# Fitting a minibinder to sulfopyruvate decarboxylase

How does a protein grip a surface where small glycines and alanines lie among leucines, a tryptophan and scattered charges? It has to match an uneven shape while paying for any water it strips from polar groups. That is the problem this site on bacterial sulfopyruvate decarboxylase subunit alpha poses to an 84-residue helical minibinder.

Target sequence: MTDPSWAKHLADILRRNGIRMFATVPDYIVSHVLEHLTADAECRVVTVTREEEGVGLLSGAWLGGRRGALLMQNSGLGNSVNALASLNVASQIPIVLVVSHRGDLGEFNPAQVPMGQAAGPILDALGIRWIKPSSVAELEAQGDGLVKLAYTRRLPVAVLLPPELTGGKQG

Starting binder: GGDDDEHRRRIFRRLARRLLDKLDDVREIVREMRELGDDSKDDMWRRSRETVDDPTDALQFRVLVYVFLNYPELYEEVERELRR

Predicted starting complex, target first:
């Protein structure tokens, strides 16, 4: 049984690293994180139409002095590839990506499998450092270091949220 | 800190210089948005895409609009520098 506190732990990691601006396209898994963030009056959450618009918004926010995170599903990573490559990577604009990761072991929907398997390789191809914690303990052990790396290197980083951590979505 | 502020300013200056011939369009879009209210955010993103042909430049144009709308002091400082 998965630890239901994973979303609070992730929200806390983001906030204690100074992240107060959040963009998202609605997704069941990341909504659990957003619930904790919207409860904090210092956090601003903006729903965008497509994830690549969140990349632009958060890059502008960072240029204005605010740290941000984009919360999305695997397909949103696919929608963001060019924006991340041509803006954040090319111009050294940090952004933290939070990606609900399905489409791997135990996936019941074949349409989810290609992006689930491609997410890591896509991030690798862009030079985006990422983690995929399978437990709250791994999330806490790795999360702060990953987020700090974004600002040390001024580059994107990603947290992939697998079903082993979140409980996933049942078919 | 100060190193981050200098880095941010350097990046923004680079983006603004690349799109120098579009800075008046940025001002017009932001002026119209301020007059009509922030409720036209989706229209702003659509107009930004229509102002610039290249998809990568359109994304960067959108960043300039966002910065001017929300951080006008940064935008005006850099624009002043580019006009020297």
């Amino acid at each position: 049984m998965t630890d239901p506190s994973w979303a609070k732990h992730l929200a806390d990691i983001l906030r204690r690293n100074g992240i107060r601006m959040f963009a998202t396209v609605p997704d069941y898994i990341v909504s659990h994180v957003l619930e904790h963030l919207t409860a904090d009056a210092e956090c601003r959450v903006v729903t965008v139409t497509r994830e690549e618009e969140g990349v632009g918004l958060l890059s502008g926010a960072w240029l204005g002095g605010r740290r941000g995170a984009l919360l999305m599903q695997n397909s949103g990573l696919g929608n963001s590839v060019n924006a991340l490559a041509s803006l954040n990577v090319a111009s050294q604009i940090p952004i933290v990506l939070v990606v609900s990761h399905r489409g791997d072991l135990g996936e019941f929907n074949p349409a989810q499998v290609p992006m689930g398997q491609a997410a890591g390789p896509i991030l690798d191809a862009l030079g985006i450092r990422w983690i995929k914690p399978s437990s709250v303990a791994e999330l806490e052990a790795q999360g702060d270091g990953l987020v700090k790396l974004a600002y040390t290197r001024r580059l994107p980083v990603a947290v992939l949220l697998p079903p082993e951590l979140t409980g996933g979505k049942q078919g | 800190g100060g190193d981050d502020d200098e880095h941010r300013r350097r990046i923004f200056r680079r983006l603004a210089r690349r799109l120098l011939d579009k800075l008046d369009d940025v001002r017009e879009i932001v002026r119209e948005m301020r007059e009509l209210g922030d409720d036209s955010k989706d229209d702003m993103w659509r107009r930004s895409r229509e102002t610039v042909d290249d998809p990568t430049d359109a994304l960067q144009f959108r960043v300039l609009v966002y910065v001017f709308l929300n951080y006008p002091e940064l935008y005006e400082e850099v624009e002043r520098e580019l006009r020297r």

Nothing here comes from an assay: a model predicts every structure and every effect on binding. Each mutant carries one replacement and is compared with the reference, the best design so far, which is initially the starting binder. Target residues are always called such; all others belong to the binder.

## Y71->F

Judge the Y71->F mutant: does predicted binding to the target drop?

Result: Yes, it drops sharply. Y71 sits in a loop and rests against target G64, whereas the mutant cannot be placed on the target with confidence. Phenylalanine lacks only the hydroxyl, but no hydrogen bond from that group to the target is seen, so the contacts do not explain the loss. Y71 stays.

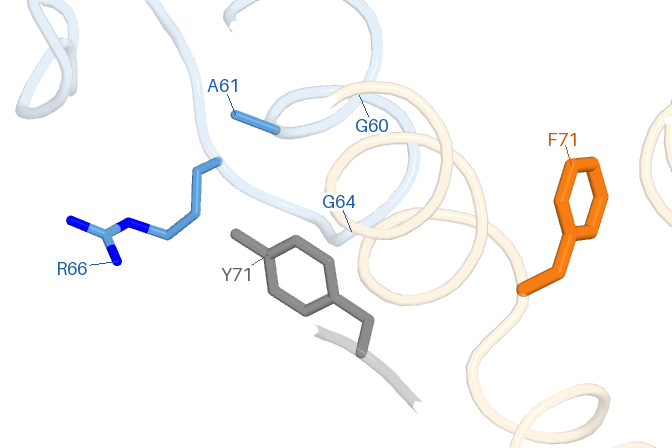
Y71->F is laid onto the reference pose near target G60, A61, G64 and R66, with the old side chain gray, the new one orange and target residues blue. Only one of the repeated predictions is pictured each time, with dashes for its possible hydrogen bonds; only those that persist from model to model count as bonds in the text.

## R62->N

Should R62->N go into a round of affinity maturation?

Result: No; it is predicted to undermine binding badly. R62, on helix 3, lies against target E53, and with asparagine there the model finds no reliable bound arrangement. A short polar side chain may be unable to cover the surface that arginine reaches. The reference is unchanged.

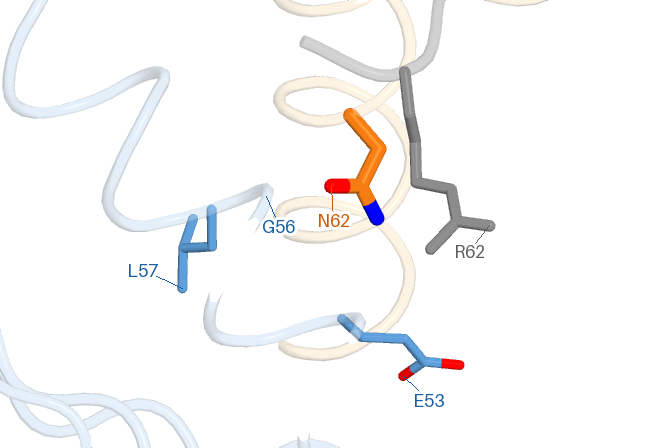
R62->N is shown with target E53, G56 and L57.

## T56->D

Is the T56->D mutant a stronger or weaker binder than the reference?

Result: Neither; it is predicted to be about on par. T56, on helix 3, only grazes target N82 and S86, while aspartate forms a hydrogen bond to that asparagine. Elsewhere, K41 gains a hydrogen bond to the backbone of target T47 and no longer sits near the like charge of target R44. The cost of taking water from these polar groups may cancel the gains. T56 is kept.

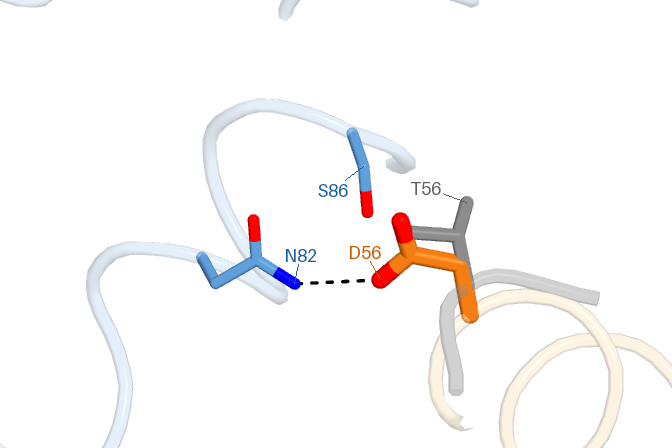
T56->D is shown with target N82 and S86.

## D42->S

What does D42->S do to affinity for the target?

Result: It leaves predicted affinity about unchanged. D42, on helix 2, brushes target T49, and serine makes no lasting contact. So light a touch probably contributes little to this design. The reference keeps D42.

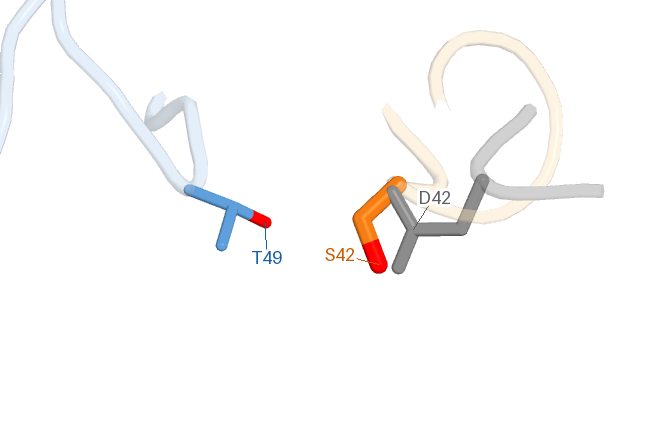
D42->S is shown beside target T49.

## Y71->M

Assume Y71->M is introduced. Is binding predicted to drop?

Result: No, it is predicted to stay level. Methionine rests on target G64 as tyrosine does. Meanwhile, D39 gains a salt bridge with target R44, and R8 loses contact with target G65. This loop position apparently needs neither a ring nor a hydroxyl, which leaves the phenylalanine result puzzling. Y71 remains.

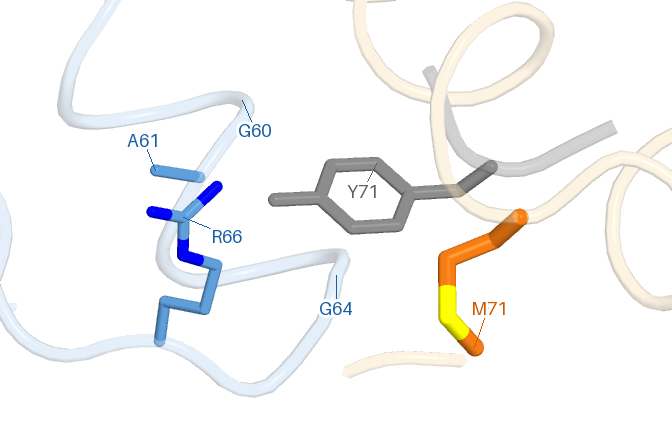
Y71->M is shown with target G60, A61, G64 and R66.

## R10->E

Consider the R10->E mutant: does modelled binding fall?

Result: Yes, it falls steeply. R10, on helix 1, has no persistent contact with the target, yet the mutant has no dependable bound position. Reversing a charge can alter a helix's electrostatics, but the contacts offer no explanation here. The replacement is set aside.

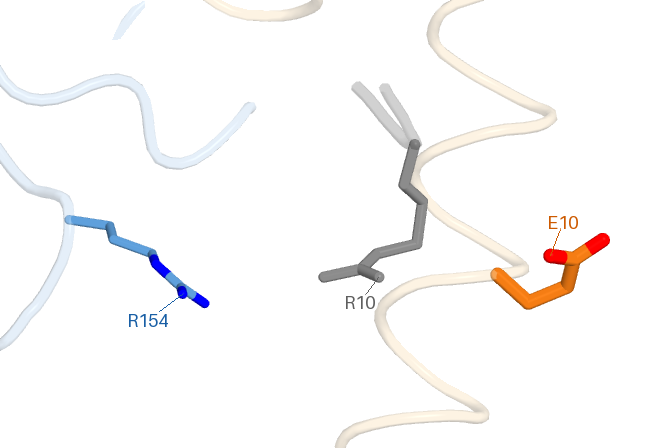
R10->E is laid onto the reference pose near target R154.

## R62->F

Does R62->F belong in the next round of affinity maturation?

Result: Yes; it is predicted to boost binding greatly. Arginine lies against target E53 alone, while phenylalanine keeps that contact and also covers target G56 and L57. Glycine has no side chain, so it leaves a shallow space beside the leucine that plausibly suits a flat, nonpolar ring. K41 also leaves the vicinity of target R44, touches target V48 and hydrogen-bonds to the backbone of target T47. This mutant becomes the reference.

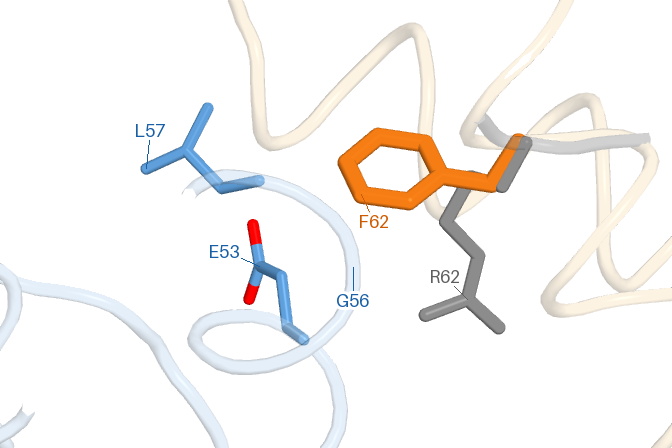
R62->F is shown with target E53, G56 and L57.

## L15->P

Does the L15->P mutant bind more strongly or more weakly than the reference?

Result: Far more weakly, by prediction. L15, on helix 1, meets target L87, and proline holds no regular contact with the target. Proline also lacks the backbone NH that a helix uses for hydrogen bonding, so the loss may reflect a distorted helix as well as a missing nonpolar contact. L15 stays.

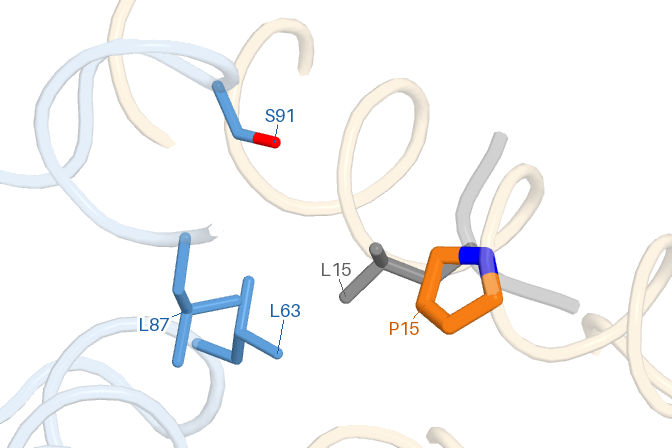
L15->P is shown with target L63, L87 and S91.

## R10->E alongside F62

With F62 now in place, what does R10->E do to affinity?

Result: It leaves computed affinity essentially unchanged. In this reference, R10 lies near the like charge of target R154. Glutamate removes that pairing without forming a stable contact of its own, and K41 loses touch with target V48. The same replacement is very costly in the starting binder, so perhaps F62 anchors the complex well enough to tolerate it. R10 is retained.

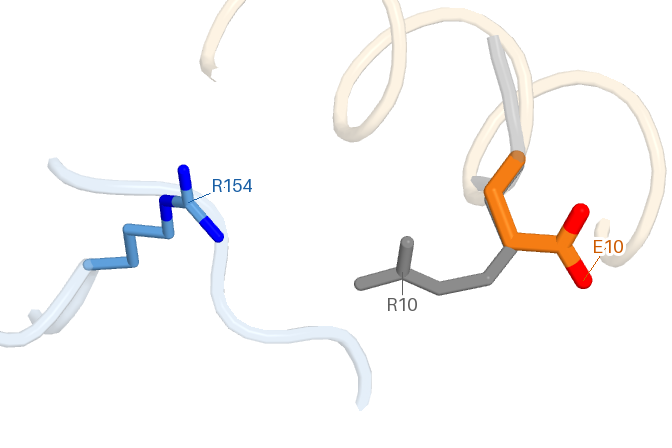
R10->E is shown beside target R154.

## F62->K

Suppose F62->K is introduced. Is binding expected to drop?

Result: Yes, it is predicted to drop a long way. Lysine forms a salt bridge with target E53, and D42 gains a hydrogen bond to target T49, but the ring's packing across target E53, G56 and L57 is gone. Covering this patch seems to be worth much more than pairing with its charge. F62 stays.

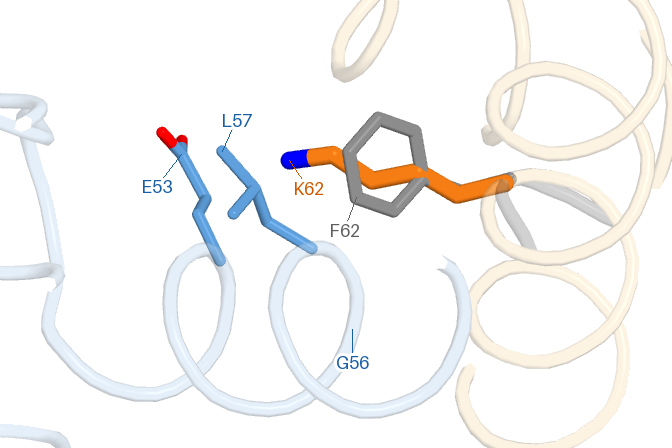
F62->K is shown with target E53, G56 and L57.

## H7->Y

Judge the H7->Y mutant: does predicted binding decline?

Result: No, it holds steady. From helix 1, either ring lies against target W62 and R154 and hydrogen-bonds to the backbone of target Q92. Two aromatic side chains with polar groups appear able to do the same job. The reference keeps H7.

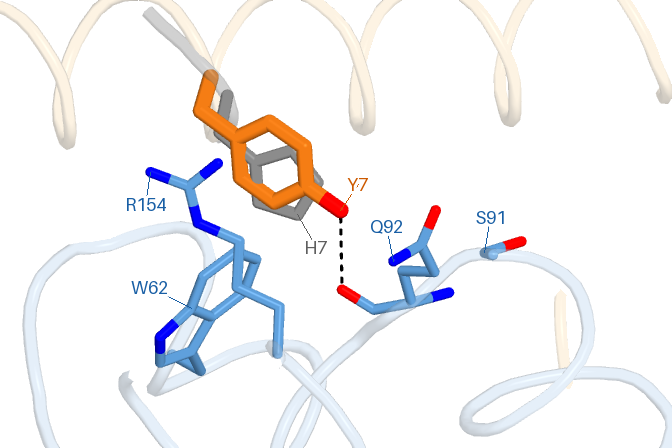
H7->Y is shown with target W62, S91, Q92 and R154.

## V63->L

Should V63->L be taken into affinity maturation?

Result: No; it is predicted to weaken binding severely. V63, on helix 3, sits against target G56, while leucine instead reaches target S59, G60, L63 and L87. D42 gains hydrogen bonds to target T49 and E53, but L15 loses target L87, and K41 loses target T47 and V48. The larger side chain probably crowds a close fit and displaces its neighbours, so touching more residues need not help. V63 remains.

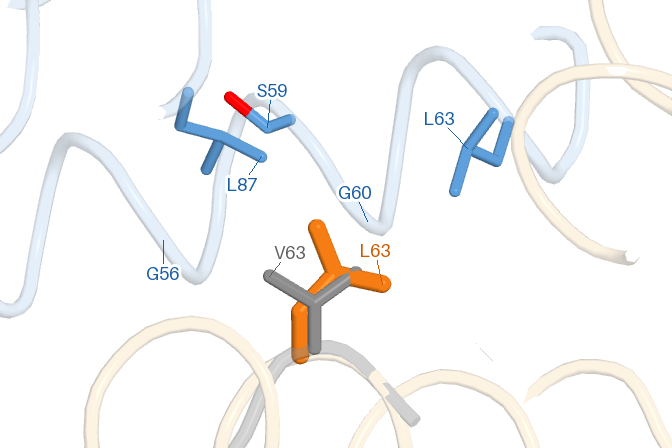
V63->L is shown with target G56, S59, G60, L63 and L87.

## F12->L

Is the F12->L mutant a stronger or weaker binder than the reference?

Result: Stronger, the model predicts. F12, on helix 1, presses against target L63, whereas leucine only skims it. The contacts alone do not explain the gain, though a smaller side chain might let the surrounding helices settle more comfortably. This mutant, carrying L12 and F62, becomes the reference.

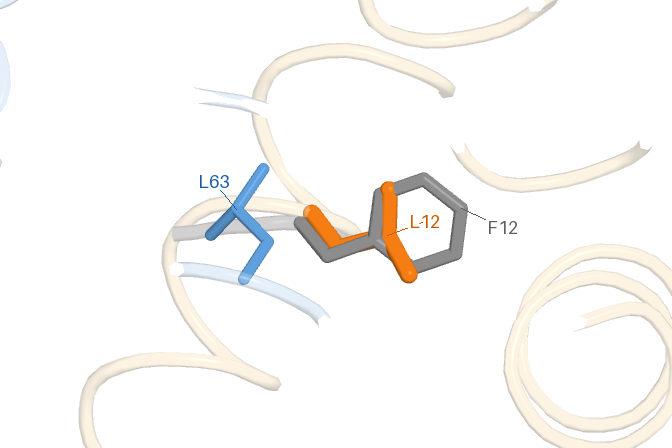
F12->L is shown beside target L63.

## R8->Y

What effect does R8->Y have on affinity for the target?

Result: It lowers predicted affinity. R8, on helix 1, lies along target W62, L63 and G65 and hydrogen-bonds to the backbone of that tryptophan. Tyrosine keeps the packing but loses the bond, which is the likely cost. A new contact between Y71 and target A61 does not make up for the change, and R8 stays.

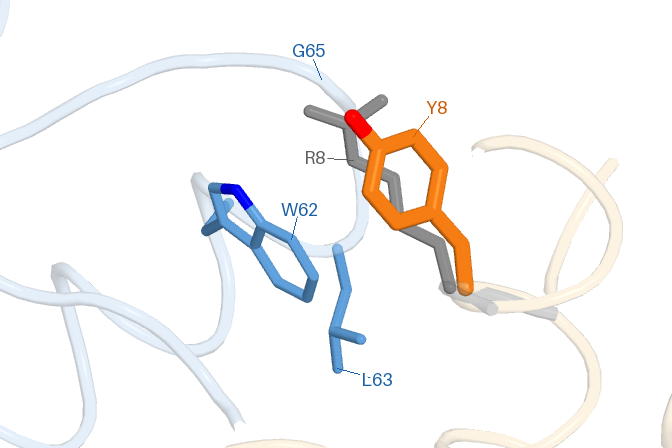
R8->Y is shown with target W62, L63 and G65.

## W45->F

Assume W45->F is made. Is binding predicted to fall?

Result: No, it is predicted to remain level. On helix 2, both rings rest against target E52 and E53, although K41 loses contact with target V46 in the mutant. The smaller ring seems to supply enough surface here. With no gain on offer, W45 is kept.

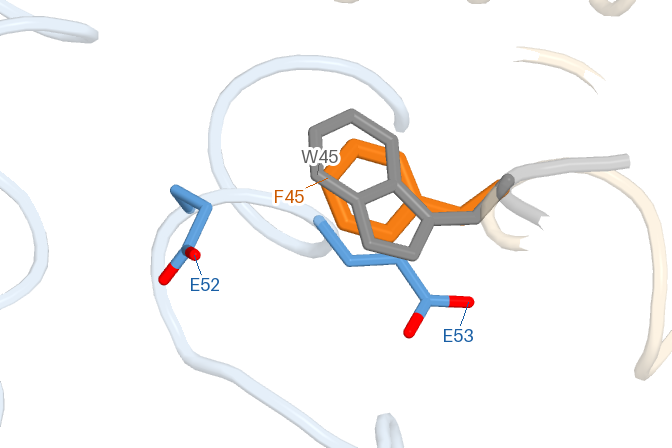
W45->F is shown with target E52 and E53.

## R8->L

Weigh up the R8->L mutant: does computed binding drop?

Result: Yes, it drops. Leucine still meets target W62 and L63, but it loses both target G65 and the hydrogen bond to the backbone of target W62. Tyrosine and leucine both lack that bond and both fare worse, which supports the inference that it matters. R8 is retained.

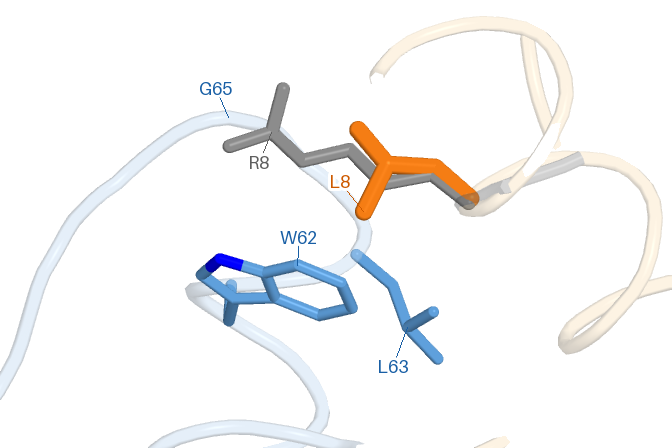
R8->L is shown with target W62, L63 and G65.

## D3->Q

Should D3->Q go into affinity maturation?

Result: It is optional; predicted binding seems unaffected. In this reference, D3, at the start of helix 1, holds target R154 through a backbone hydrogen bond and a salt bridge. Glutamine keeps only the hydrogen bond. The charge pair may add little because water competes for it, or because D4 can pair with the same arginine. D3 stays.

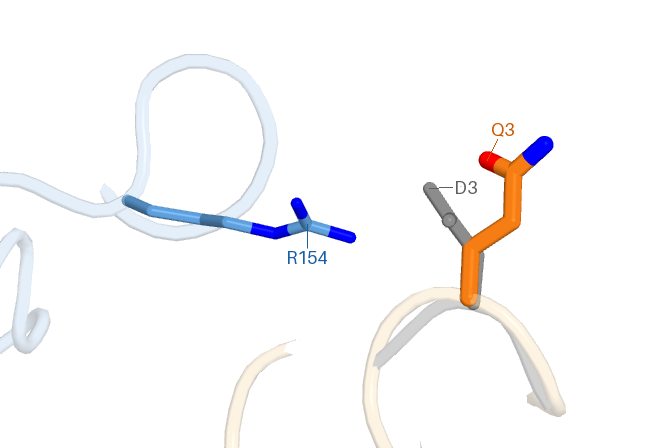
D3->Q is shown beside target R154.

## K41->V

Does K41->V give a stronger or weaker binder than the reference?

Result: A stronger one, by prediction. In this reference, K41, on helix 2, lies against target V46 and L57, and valine touches only the leucine. Y71 gains contact with target A61, while F62 loses target E53. A compact nonpolar side chain may suit this hydrophobic spot because it brings no charge that needs water around it. The replacement is carried forward.

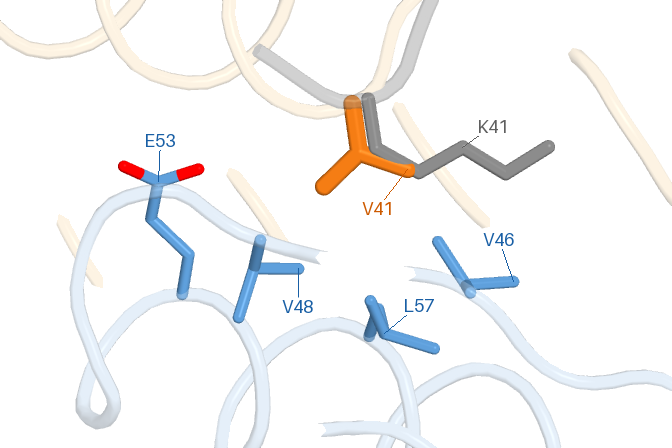
K41->V is shown with target V46, V48, E53 and L57.

## What this target wants from a binder

The best design of the series combines F12->L, K41->V and R62->F. It is predicted to bind far better than the starting binder, and its interface is modelled with confidence.

Final binder: GGDDDEHRRRILRRLARRLLDKLDDVREIVREMRELGDDSVDDMWRRSRETVDDPTDALQFFVLVYVFLNYPELYEEVERELRR

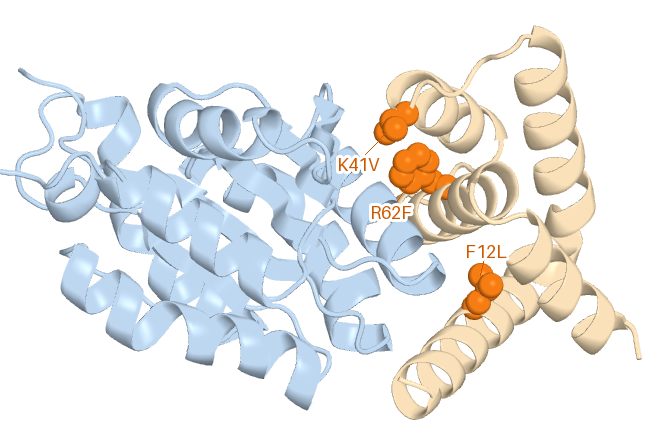
The whole final complex shows the target in pale blue, the binder in pale orange and the side chains that differ from the start as orange spheres.

The predictions favor a closely fitted nonpolar centre on helix 3. It has a flat ring at position 62 over target G56 and L57, with a small valine beside it at position 63. L59, Y66 and V67 extend this surface, though no mutant tests them. Around it, the predictions favor valine over lysine at 41, leucine over phenylalanine at 12, and leucine over proline at 15.

On helix 1, they favor arginine at 8, which both packs and bonds to the target backbone, near the untested nonpolar contact of I11. Histidine or tyrosine serves at 7. Elsewhere, tryptophan or phenylalanine serves at 45, and tyrosine or methionine at 71. The polar replacements at 3, 42 and 56 make little difference.

The predictions argue against asparagine or lysine at 62, the extra bulk of leucine at 63, giving up the hydrogen bond at 8, and phenylalanine at 71. They also suggest caution with glutamate at 10, whose effect depends on the rest of the binder. At this site, they reward a nonpolar side chain of suitable size more than an added hydrogen bond or salt bridge.